The target is the toxin HigB-2 from Omnitrophica bacterium RIFCSPHIGHO2_02_FULL_51_18.

Target sequence: MQFIETTVFTKLICELLSEKEYWGLQTALAGNPKAGDLIPGGRGLRKIRWRSGKKGKGKSGGIRVIYYCFSTERLYMIYAYEKSKQGDLTKHQLKVLSAYVVKGVL

Starting nanobody, numbered sequentially along the chain: QVQLVEYGGGSVQAGGYLRLSCVASGSTASIYYQGWYRQAPGKERELVASINSRGILDYADSVKGRFTISRDNAKNTVYLQMNSLKPEDTAVYYCAALTRGRVSTLYWGQGTQVTVSS

Here is the predicted structure of the unmutated complex.
């Protein structure tokens, strides 16, 4: 199973999850690549919830990870954000992220 | 490319012990997480134990105090010592390794059956 990260995802995930938490996400997706819900209008983008419990930060919170299941052996890790800072993707964000799938990720 | 081969599976009575080993070969320098997973019939694959490149360990609550993960870097081998085995530990056990980078690759072994009879 390959996890191919966008540049922006790499930066975000290092800020949002510990190594152990990201390893847990990757192995969960390896067991079930379609575990995330399809995003309406997202052209196959999926959203999965994950927990971030970094000690010393004072806040345990959920994050959302946006990814594309290209195949059972290849996932594209597109974007991530904290639920507390953003409820849903904006229409503009969804359009931009969907374009990665259509034009450049594939 | 990383290849993983498991050894040490088999059948044992409840209260018994087994030691699993996982030998890694190929481009092993980029591995930053190794671990053992198991899958029982009708259940999802679950983490049993993991070790990162700095030697930090993690265990599932259900195996703490009974199972021990260890690593021999000279042999590129990760071990799972399984003591006080219970029928609930019956599963296929998989070795896993995750490489570091913008393209992270998760490698699995073919699995080894562990059966614990009462």
């Amino acid at each position: 199973m390959q996890f191919i990260e966008t540049t922006v995802f790499t930066k975000l995930i290092c800020e949002l999850l510990s190594e152990k938490e990201y390893w847990g996400l990757q192995t969960a997706l390896a067991g079930n690549p379609k575990a995330g819900d399809l995003i309406p209008g997202g052209r196959g983008l999926r959203k999965i919830r994950w927990r971030s419990g970094k000690k010393g930060k004072g806040k345990s919170g959920g994050i959302r990870v946006i990814y594309y299941c290209f195949s059972t052996e290849r996932l594209y890790m597109i974007y991530a954000y904290e639920k507390s800072k953003q409820g849903d993707l904006t229409k503009h964000q969804l359009k931009v992220l969907s374009a990665y799938v259509v034009k450049g990720v594939l | 490319q990383v290849q993983l081969v498991e050894y040490g599976g088999g059948s044992v009575q409840a209260g018994g012990y087994l030691r699993l080993s996982c030998v890694a070969s190929g481009s092993t320098a980029s591995i930053y997480y190794q671990g053992w997973y198991r899958q029982a019939p009708g259940k999802e694959r679950e983490l049993v134990a993991s070790i990162n490149s700095r030697g930090i360990l993690d265990y599932a609550d259900s195996v703490k105090g009974r199972f021990t993960i260890s690593r021999d870097n000279a042999k590129n081998t990760v071990y799972l010592q399984m003591n006080s085995l219970k029928p609930e530990d019956t599963a296929v056990y998989y070795c896993a390794a995750l490489t570091r980078g913008r393209v992270s690759t998760l490698y699995w072994g073919q699995g080894t059956q562990v059966t614990v009879s009462s």

All structures and binding effects here are computed predictions, not measurements.

## Step 1: N52T, R54D, L98I, S104A

In the nanobody's CDR2, N52 grazes target E19 and R54 forms a salt bridge with it. In CDR3, L98 packs against target W23 and Q26, while S104 rests on target F3 and hydrogen-bonds with it backbone to backbone.

The variant underperforms badly in silico, so the starting design remains the parent sequence. No reliable pose emerges. An aspartate facing E19 could turn attraction into repulsion, but the four substitutions cannot be separated.

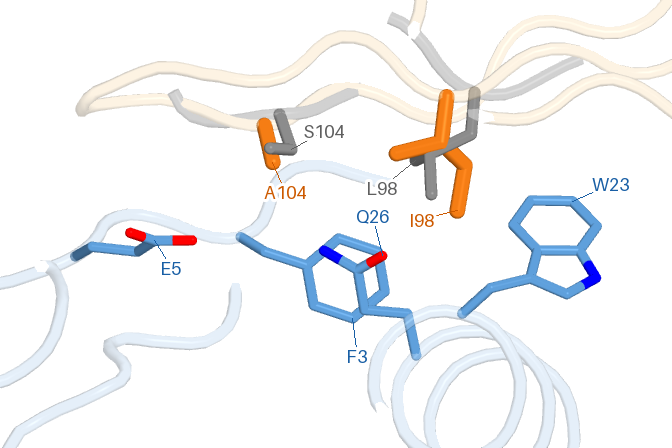
S104A and L98I with target F3, E5, W23 and Q26, showing old side chains in gray, new ones in orange and target residues in blue. These views use one predicted model apiece and draw its polar contacts as dashes; the text counts only contacts that most of the models share.

## Step 2: G35S, N52S, R54E, D58L

G35 in CDR1 has no lasting target contact. N52 and R54 face target E19, and D58 in CDR2 lies against target K20 in a salt bridge.

This set underperforms the parent sequence in silico and is dropped. The model cannot place it with confidence. Giving up both salt bridges is a plausible cause, though neither loss is tested alone.

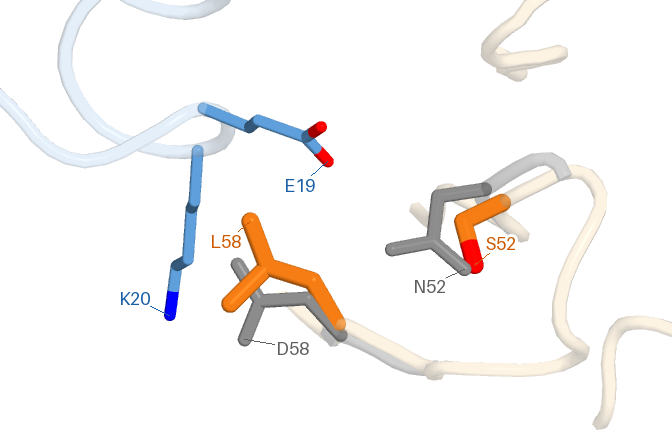
D58L and N52S with target E19 and K20, the variant overlaid on the parent's pose.

## Step 3: V103I

V103 in CDR3 packs against Q2 and I4 on the target's N-terminal strand.

In silico the variant is level with the parent sequence, and valine stays. Isoleucine touches the same two residues, while binder S104 loses its packing on target F3. The extra methylene apparently finds nothing useful to fill.

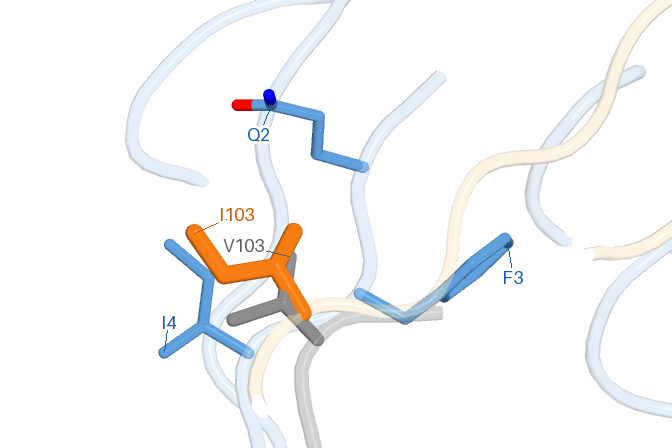
V103I with target Q2, F3 and I4.

## Step 4: Y33I

Y33 in CDR1 lies against target E19 and W23 and hydrogen-bonds to the backbone of target K20.

Isoleucine outperforms tyrosine in silico, and the variant becomes the parent sequence. I33 keeps both packing contacts without the hydrogen bond. Binder Y32 now packs on target E19, while binder S104 stops packing on target F3. A less bulky side chain may let CDR1 settle more comfortably against the helix.

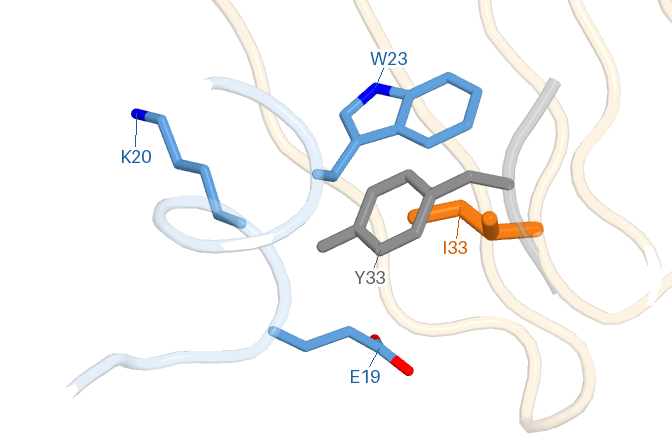
Y33I with target E19, K20 and W23.

## Step 5: G35D

In the current parent, G35 of CDR1 just brushes target W23.

The aspartate variant underperforms by a wide margin in silico and is discarded. It has no dependable pose. There is probably little room beside the indole, and burying a carboxylate there would mean stripping away its water.

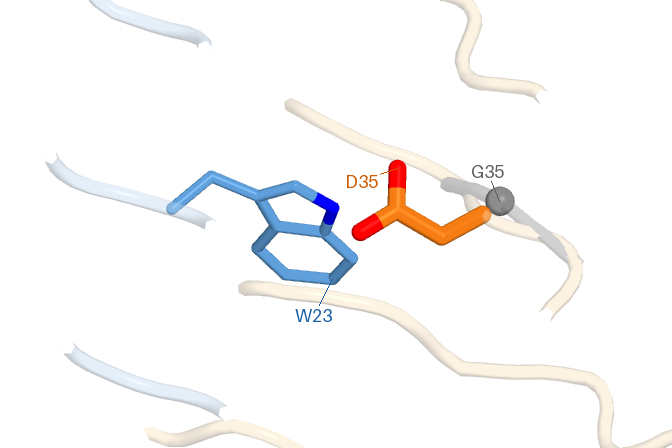
G35D with target W23, the variant overlaid on the parent's pose.

## Step 6: Y32N

Y32 in CDR1 now both packs against target E19 and hydrogen-bonds to it.

This substitution outperforms the parent sequence in silico and is carried forward. N32 keeps the hydrogen bond with a much smaller side chain. In CDR3, R102 gains a backbone pairing with target E5, a hydrogen bond to target T7 and packing on target T10. Removing the ring may let that loop lie further along the target's strand.

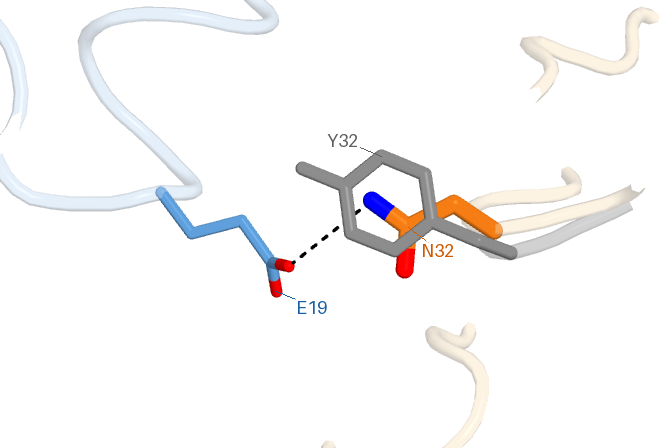
Y32N with target E19.

## Step 7: I33R, I56S, D58Q, S104Q

Binder I33 packs on target E19 and W23, and I56 in CDR2 makes no steady contact. Binder D58 has its salt bridge to target K20, and S104 its backbone bond to target F3.

Together the four outperform the parent sequence in silico, and all are kept. R33 preserves the packing and adds a salt bridge to E19. S56 grazes K20, and Q58 packs on it without the charge pair. Q104 retains the backbone bond and reaches target E5 and Q26 with new hydrogen bonds. Binder S50 also meets target W23, and the backbone of binder L57 bonds to K20. The added polar contacts could explain the gain, but this step cannot divide the credit.

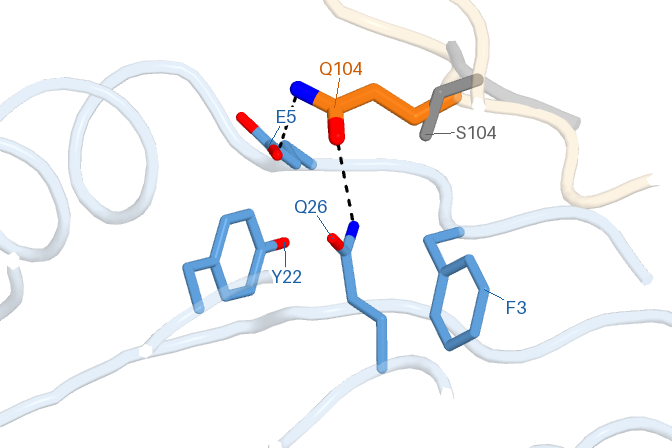
S104Q with target F3, E5, Y22 and Q26.

## Step 8: S50G

S50, at the base of CDR2, packs against target W23.

Glycine underperforms in silico, so serine is retained. G50 hardly reaches the indole, and three other binder contacts disappear: N32 with target E19, L57 with target K20, and L98 with target Q26. Even this small side chain seems to help seat the helix.

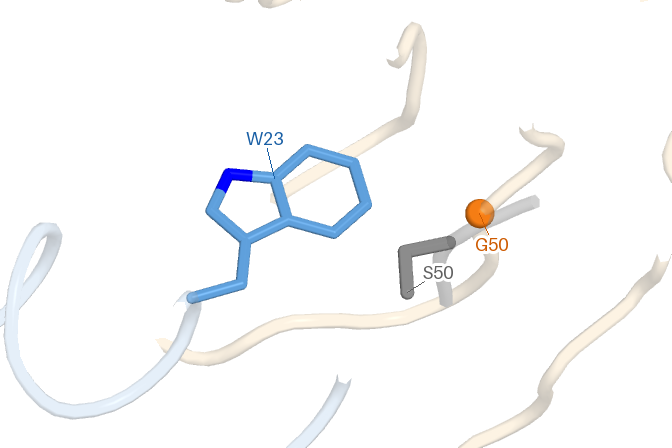
S50G with target W23.

## Step 9: L106M

L106 in CDR3 pairs its backbone with target M1 and packs against target W23 and T27.

Though chemically conservative, the substitution underperforms heavily in silico and is not kept. M106 holds the backbone bond and T27, but exchanges W23 for target F3 and Q26, while binder W108 gains contact with T27. Branched leucine probably fits against the indole in a way that linear, flexible methionine does not.

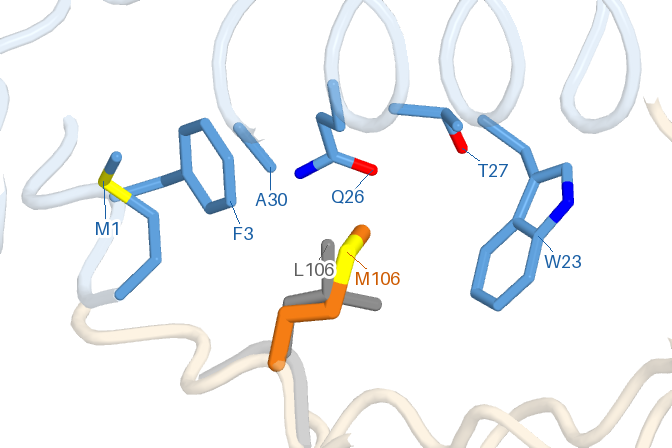
L106M with target M1, F3, W23, Q26 and T27.

## Step 10: S56V

S56 in CDR2 only skims target K20.

In silico, valine underperforms serine by a large margin, and the parent sequence stands. V56 has no persistent contact, and binder S50 loses its packing on target W23. A branched hydrophobic residue may disturb the loop, but earlier parents carried isoleucine here, and the contacts do not explain so large a drop.

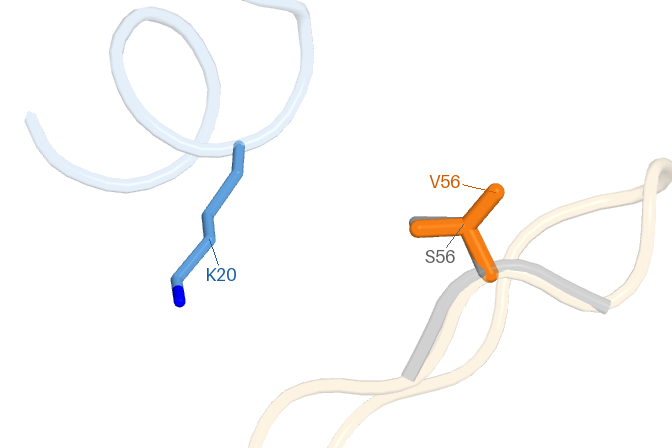
S56V with target K20.

## Step 11: R33E, L57Q, A96Q, V103W

Binder R33 packs on target E19 and W23 and pairs with the charge of E19, while the L57 backbone bonds to target K20. In CDR3, A96 lightly touches W23 and V103 lies on target Q2 and I4.

The combination severely underperforms in silico and is set aside. No credible pose is found. Glutamate would put like charges together at E19, and the larger residues at 96 and 103 could crowd the interface, but none is isolated.

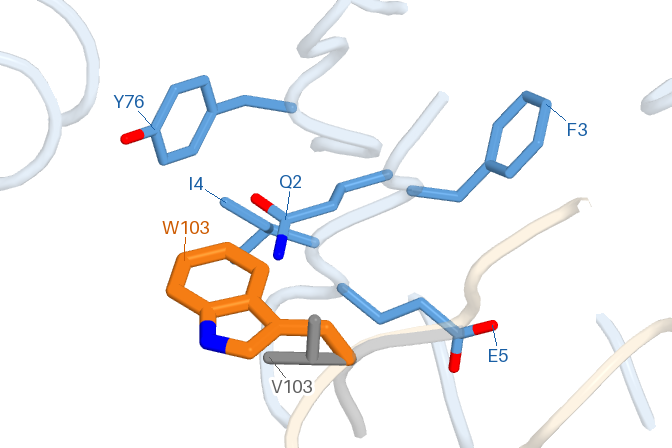
V103W with target Q2, F3, I4, E5 and Y76, the variant overlaid on the parent's pose.

## Step 12: R33N

Here R33 changes alone. In the parent it spans target E19 and W23 and forms the salt bridge to E19.

Asparagine underperforms sharply in silico, so arginine stays. N33 touches only W23, and binder L57, L98 and L106 lose contacts with target K20, Q26 and T27, respectively. Since uncharged isoleucine served earlier, the position probably needs enough hydrocarbon to pack on both E19 and W23, with arginine's charge an added benefit.

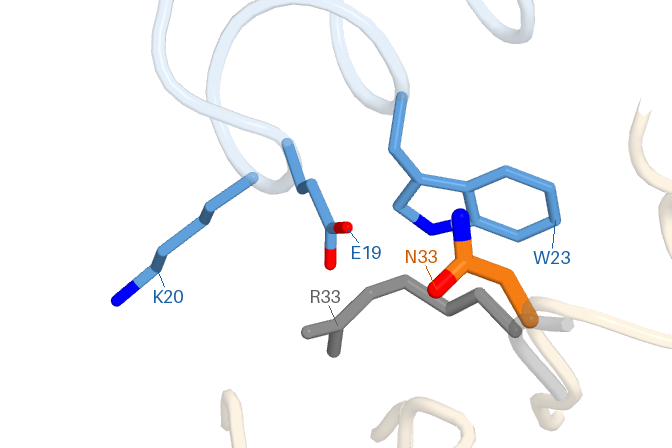
R33N with target E19, K20 and W23.

## Step 13: R33L, V103L, Q104W, T105W

Besides R33, with its hold on target E19 and W23, three consecutive CDR3 residues change. V103 packs on target Q2 and I4, Q104 bonds to target F3, E5 and Q26, and T105 rests on Q2.

This variant greatly underperforms the parent sequence in silico and goes no further. Its placement is uncertain. The salt bridge and glutamine's side-chain bonds are forfeited, and two tryptophans may be too bulky for the strand pairing, so several causes are possible.

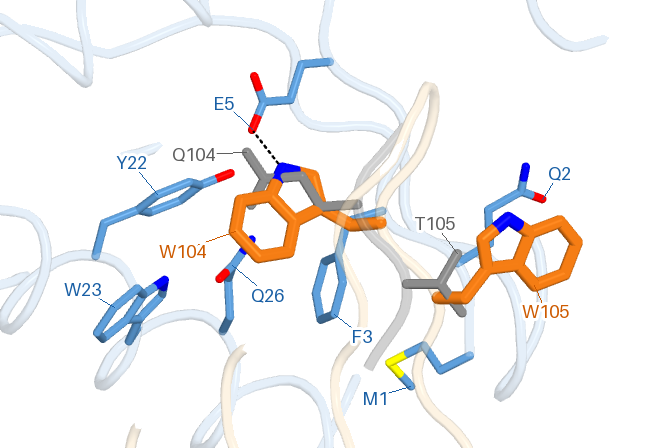
Q104W and T105W with target M1, Q2, F3, E5, Y22, W23 and Q26.

## Step 14: L57F, L98I, V103Y, L106D

Binder L57 bonds to target K20 through its backbone, and L98 now packs on target F3, W23 and Q26. Binder V103 covers target Q2 and I4, while L106 pairs with target M1 and packs on W23 and T27.

The result underperforms drastically in silico, leaving the parent sequence unchanged. No convincing complex is modelled. Aspartate in the hydrophobic site at 106 is a natural suspect, given that even methionine fares poorly there, but the other three may contribute.

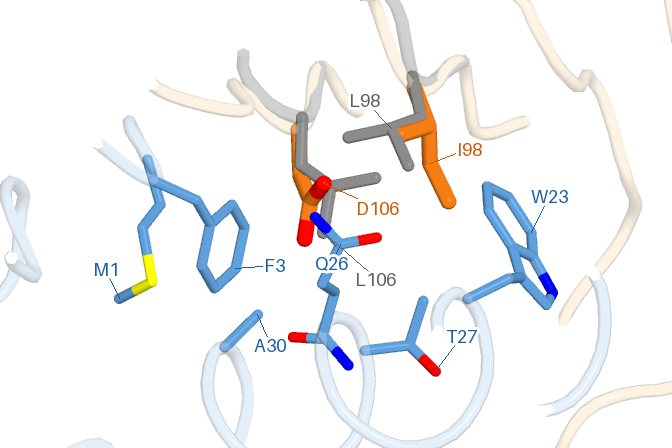
L106D and L98I with target M1, F3, W23, Q26 and T27, the variant overlaid on the parent's pose.

## Step 15: G101I

G101 in CDR3 makes only glancing contact with target E5.

On its own, isoleucine underperforms markedly in silico, and glycine is kept. The variant lacks a trustworthy pose, which so slight a contact does not explain. Glycine may allow a backbone turn that brings binder residues 102 to 106 onto the target's strand.

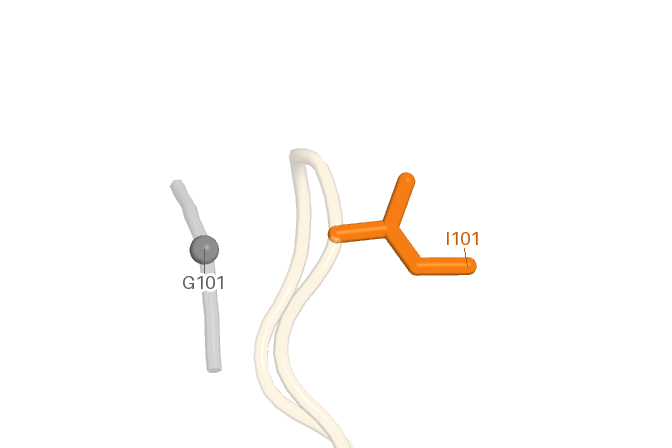
G101I, with no target residue close enough to be drawn.

## Step 16: V103I

This substitution returns in the newer parent, where V103 still packs on target Q2 and I4.

Again it roughly matches the parent sequence in silico and is not adopted. I103 makes the same contacts, suggesting that either β-branched side chain suits this strand position.

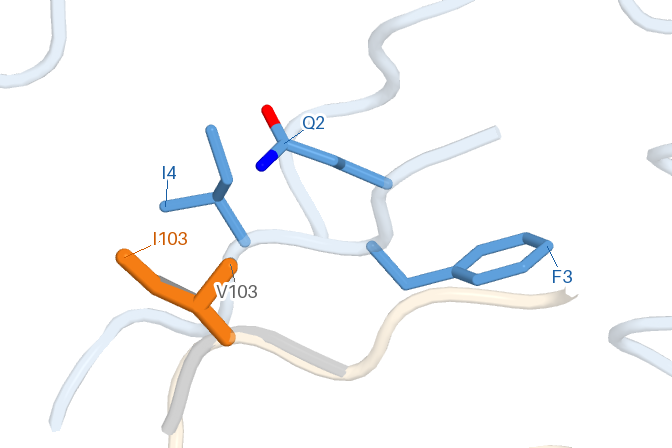
V103I in the newer parent, with target Q2, F3 and I4.

## Step 17: T105S

T105 in CDR3 packs against target Q2.

Serine performs about as well in silico, and the parent sequence keeps threonine. S105 only brushes target M1 and Q2, so the packing supplied by threonine's methyl group seems to matter little.

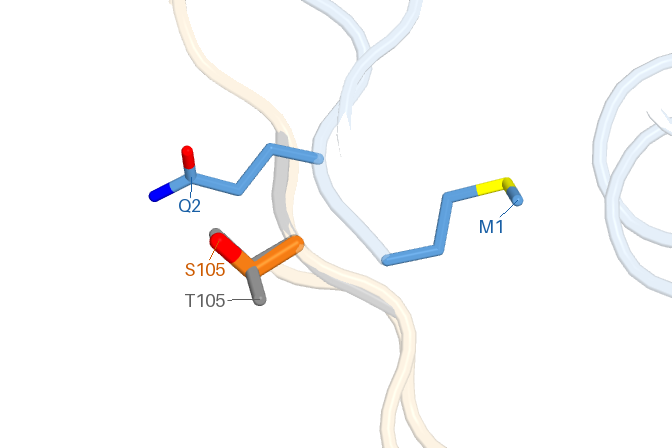
T105S with target M1 and Q2.

## Step 18: R33G, S50K, S56T, L98A

Binder R33, S50 and L98 all pack on target W23. R33 also pairs with target E19, L98 touches target F3 and Q26, and binder S56 skims target K20.

In silico the set underperforms by a long way and is rejected. The model settles on no reliable pose. Shrinking two neighbors of W23 while putting lysine in place of a third probably dismantles its pocket, although individual effects remain unknown.

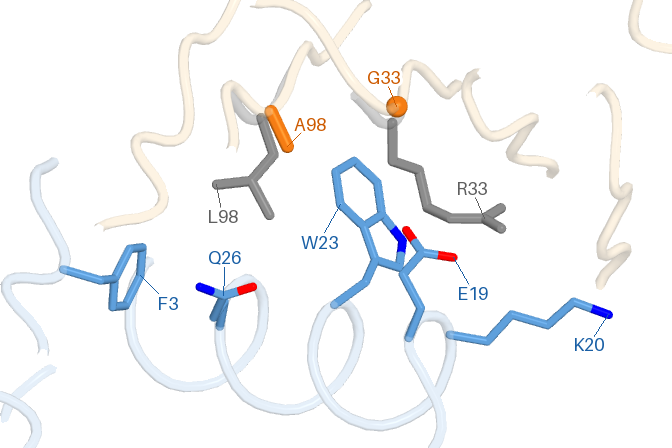
R33G and L98A with target F3, E19, K20, W23 and Q26, the variant overlaid on the parent's pose.

## Step 19: N32Y

N32 in CDR1 hydrogen-bonds to target E19, and this substitution restores the starting tyrosine.

The reversion strongly underperforms in silico, so asparagine remains. Y32 packs on E19 without the hydrogen bond, and binder R102 loses its packing on target T7. As in step 6, the smaller residue appears to suit both E19 and the seating of CDR3.

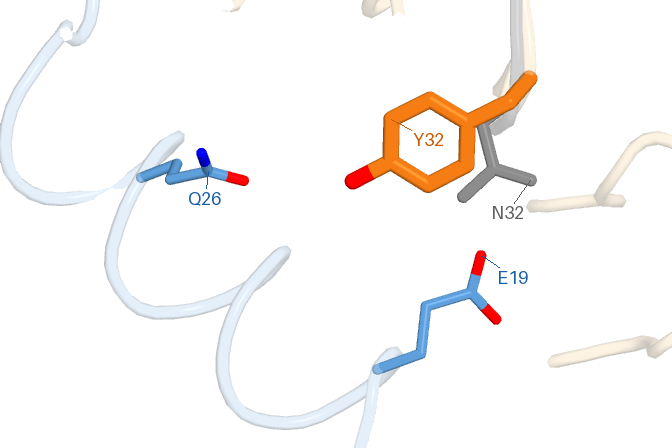
N32Y with target E19 and Q26.

## What the predictions favor

The best design is the one from step 7, carrying Y32N, Y33R, I56S, D58Q and S104Q. It far outperforms the starting nanobody in silico, and its predicted interface is a confident one.

Final sequence: QVQLVEYGGGSVQAGGYLRLSCVASGSTASINRQGWYRQAPGKERELVASINSRGSLQYADSVKGRFTISRDNAKNTVYLQMNSLKPEDTAVYYCAALTRGRVQTLYWGQGTQVTVSS

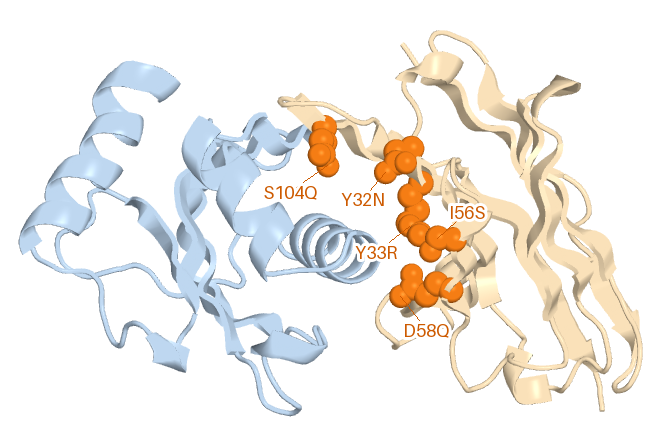
The final complex, with the target in pale blue, the nanobody in pale orange and the side chains that differ from the start as orange spheres.

On the target's helix, the predictions favor enclosing W23 with binder R33, Y37, S50, L98 and L106. Framework Y37, never varied, packs on and hydrogen-bonds to both target W23 and T27. Leucine is preferred over methionine at 106, and serine over glycine at 50. Target E19 is best met by hydrogen bonds from binder N32 and N52 and by a long, positive side chain at 33. Target K20 takes a backbone bond from binder L57 and packing from Q58, with serine preferred over valine at nearby 56.

Along the target's N-terminal strand, the favored arrangement pairs the backbones of binder R102, Q104 and L106 with target E5, F3 and M1. Glutamine at 104 also bridges to target E5 and Q26. Position 103 accepts valine or isoleucine, and 105 accepts threonine or serine.

The single substitutions argue against tyrosine at binder position 32, a short polar residue at 33, aspartate at 35 and isoleucine in place of G101. More tentatively, since they appear only in combinations, the predictions also disfavor acidic residues facing target E19 and large aromatics at binder positions 103 to 105.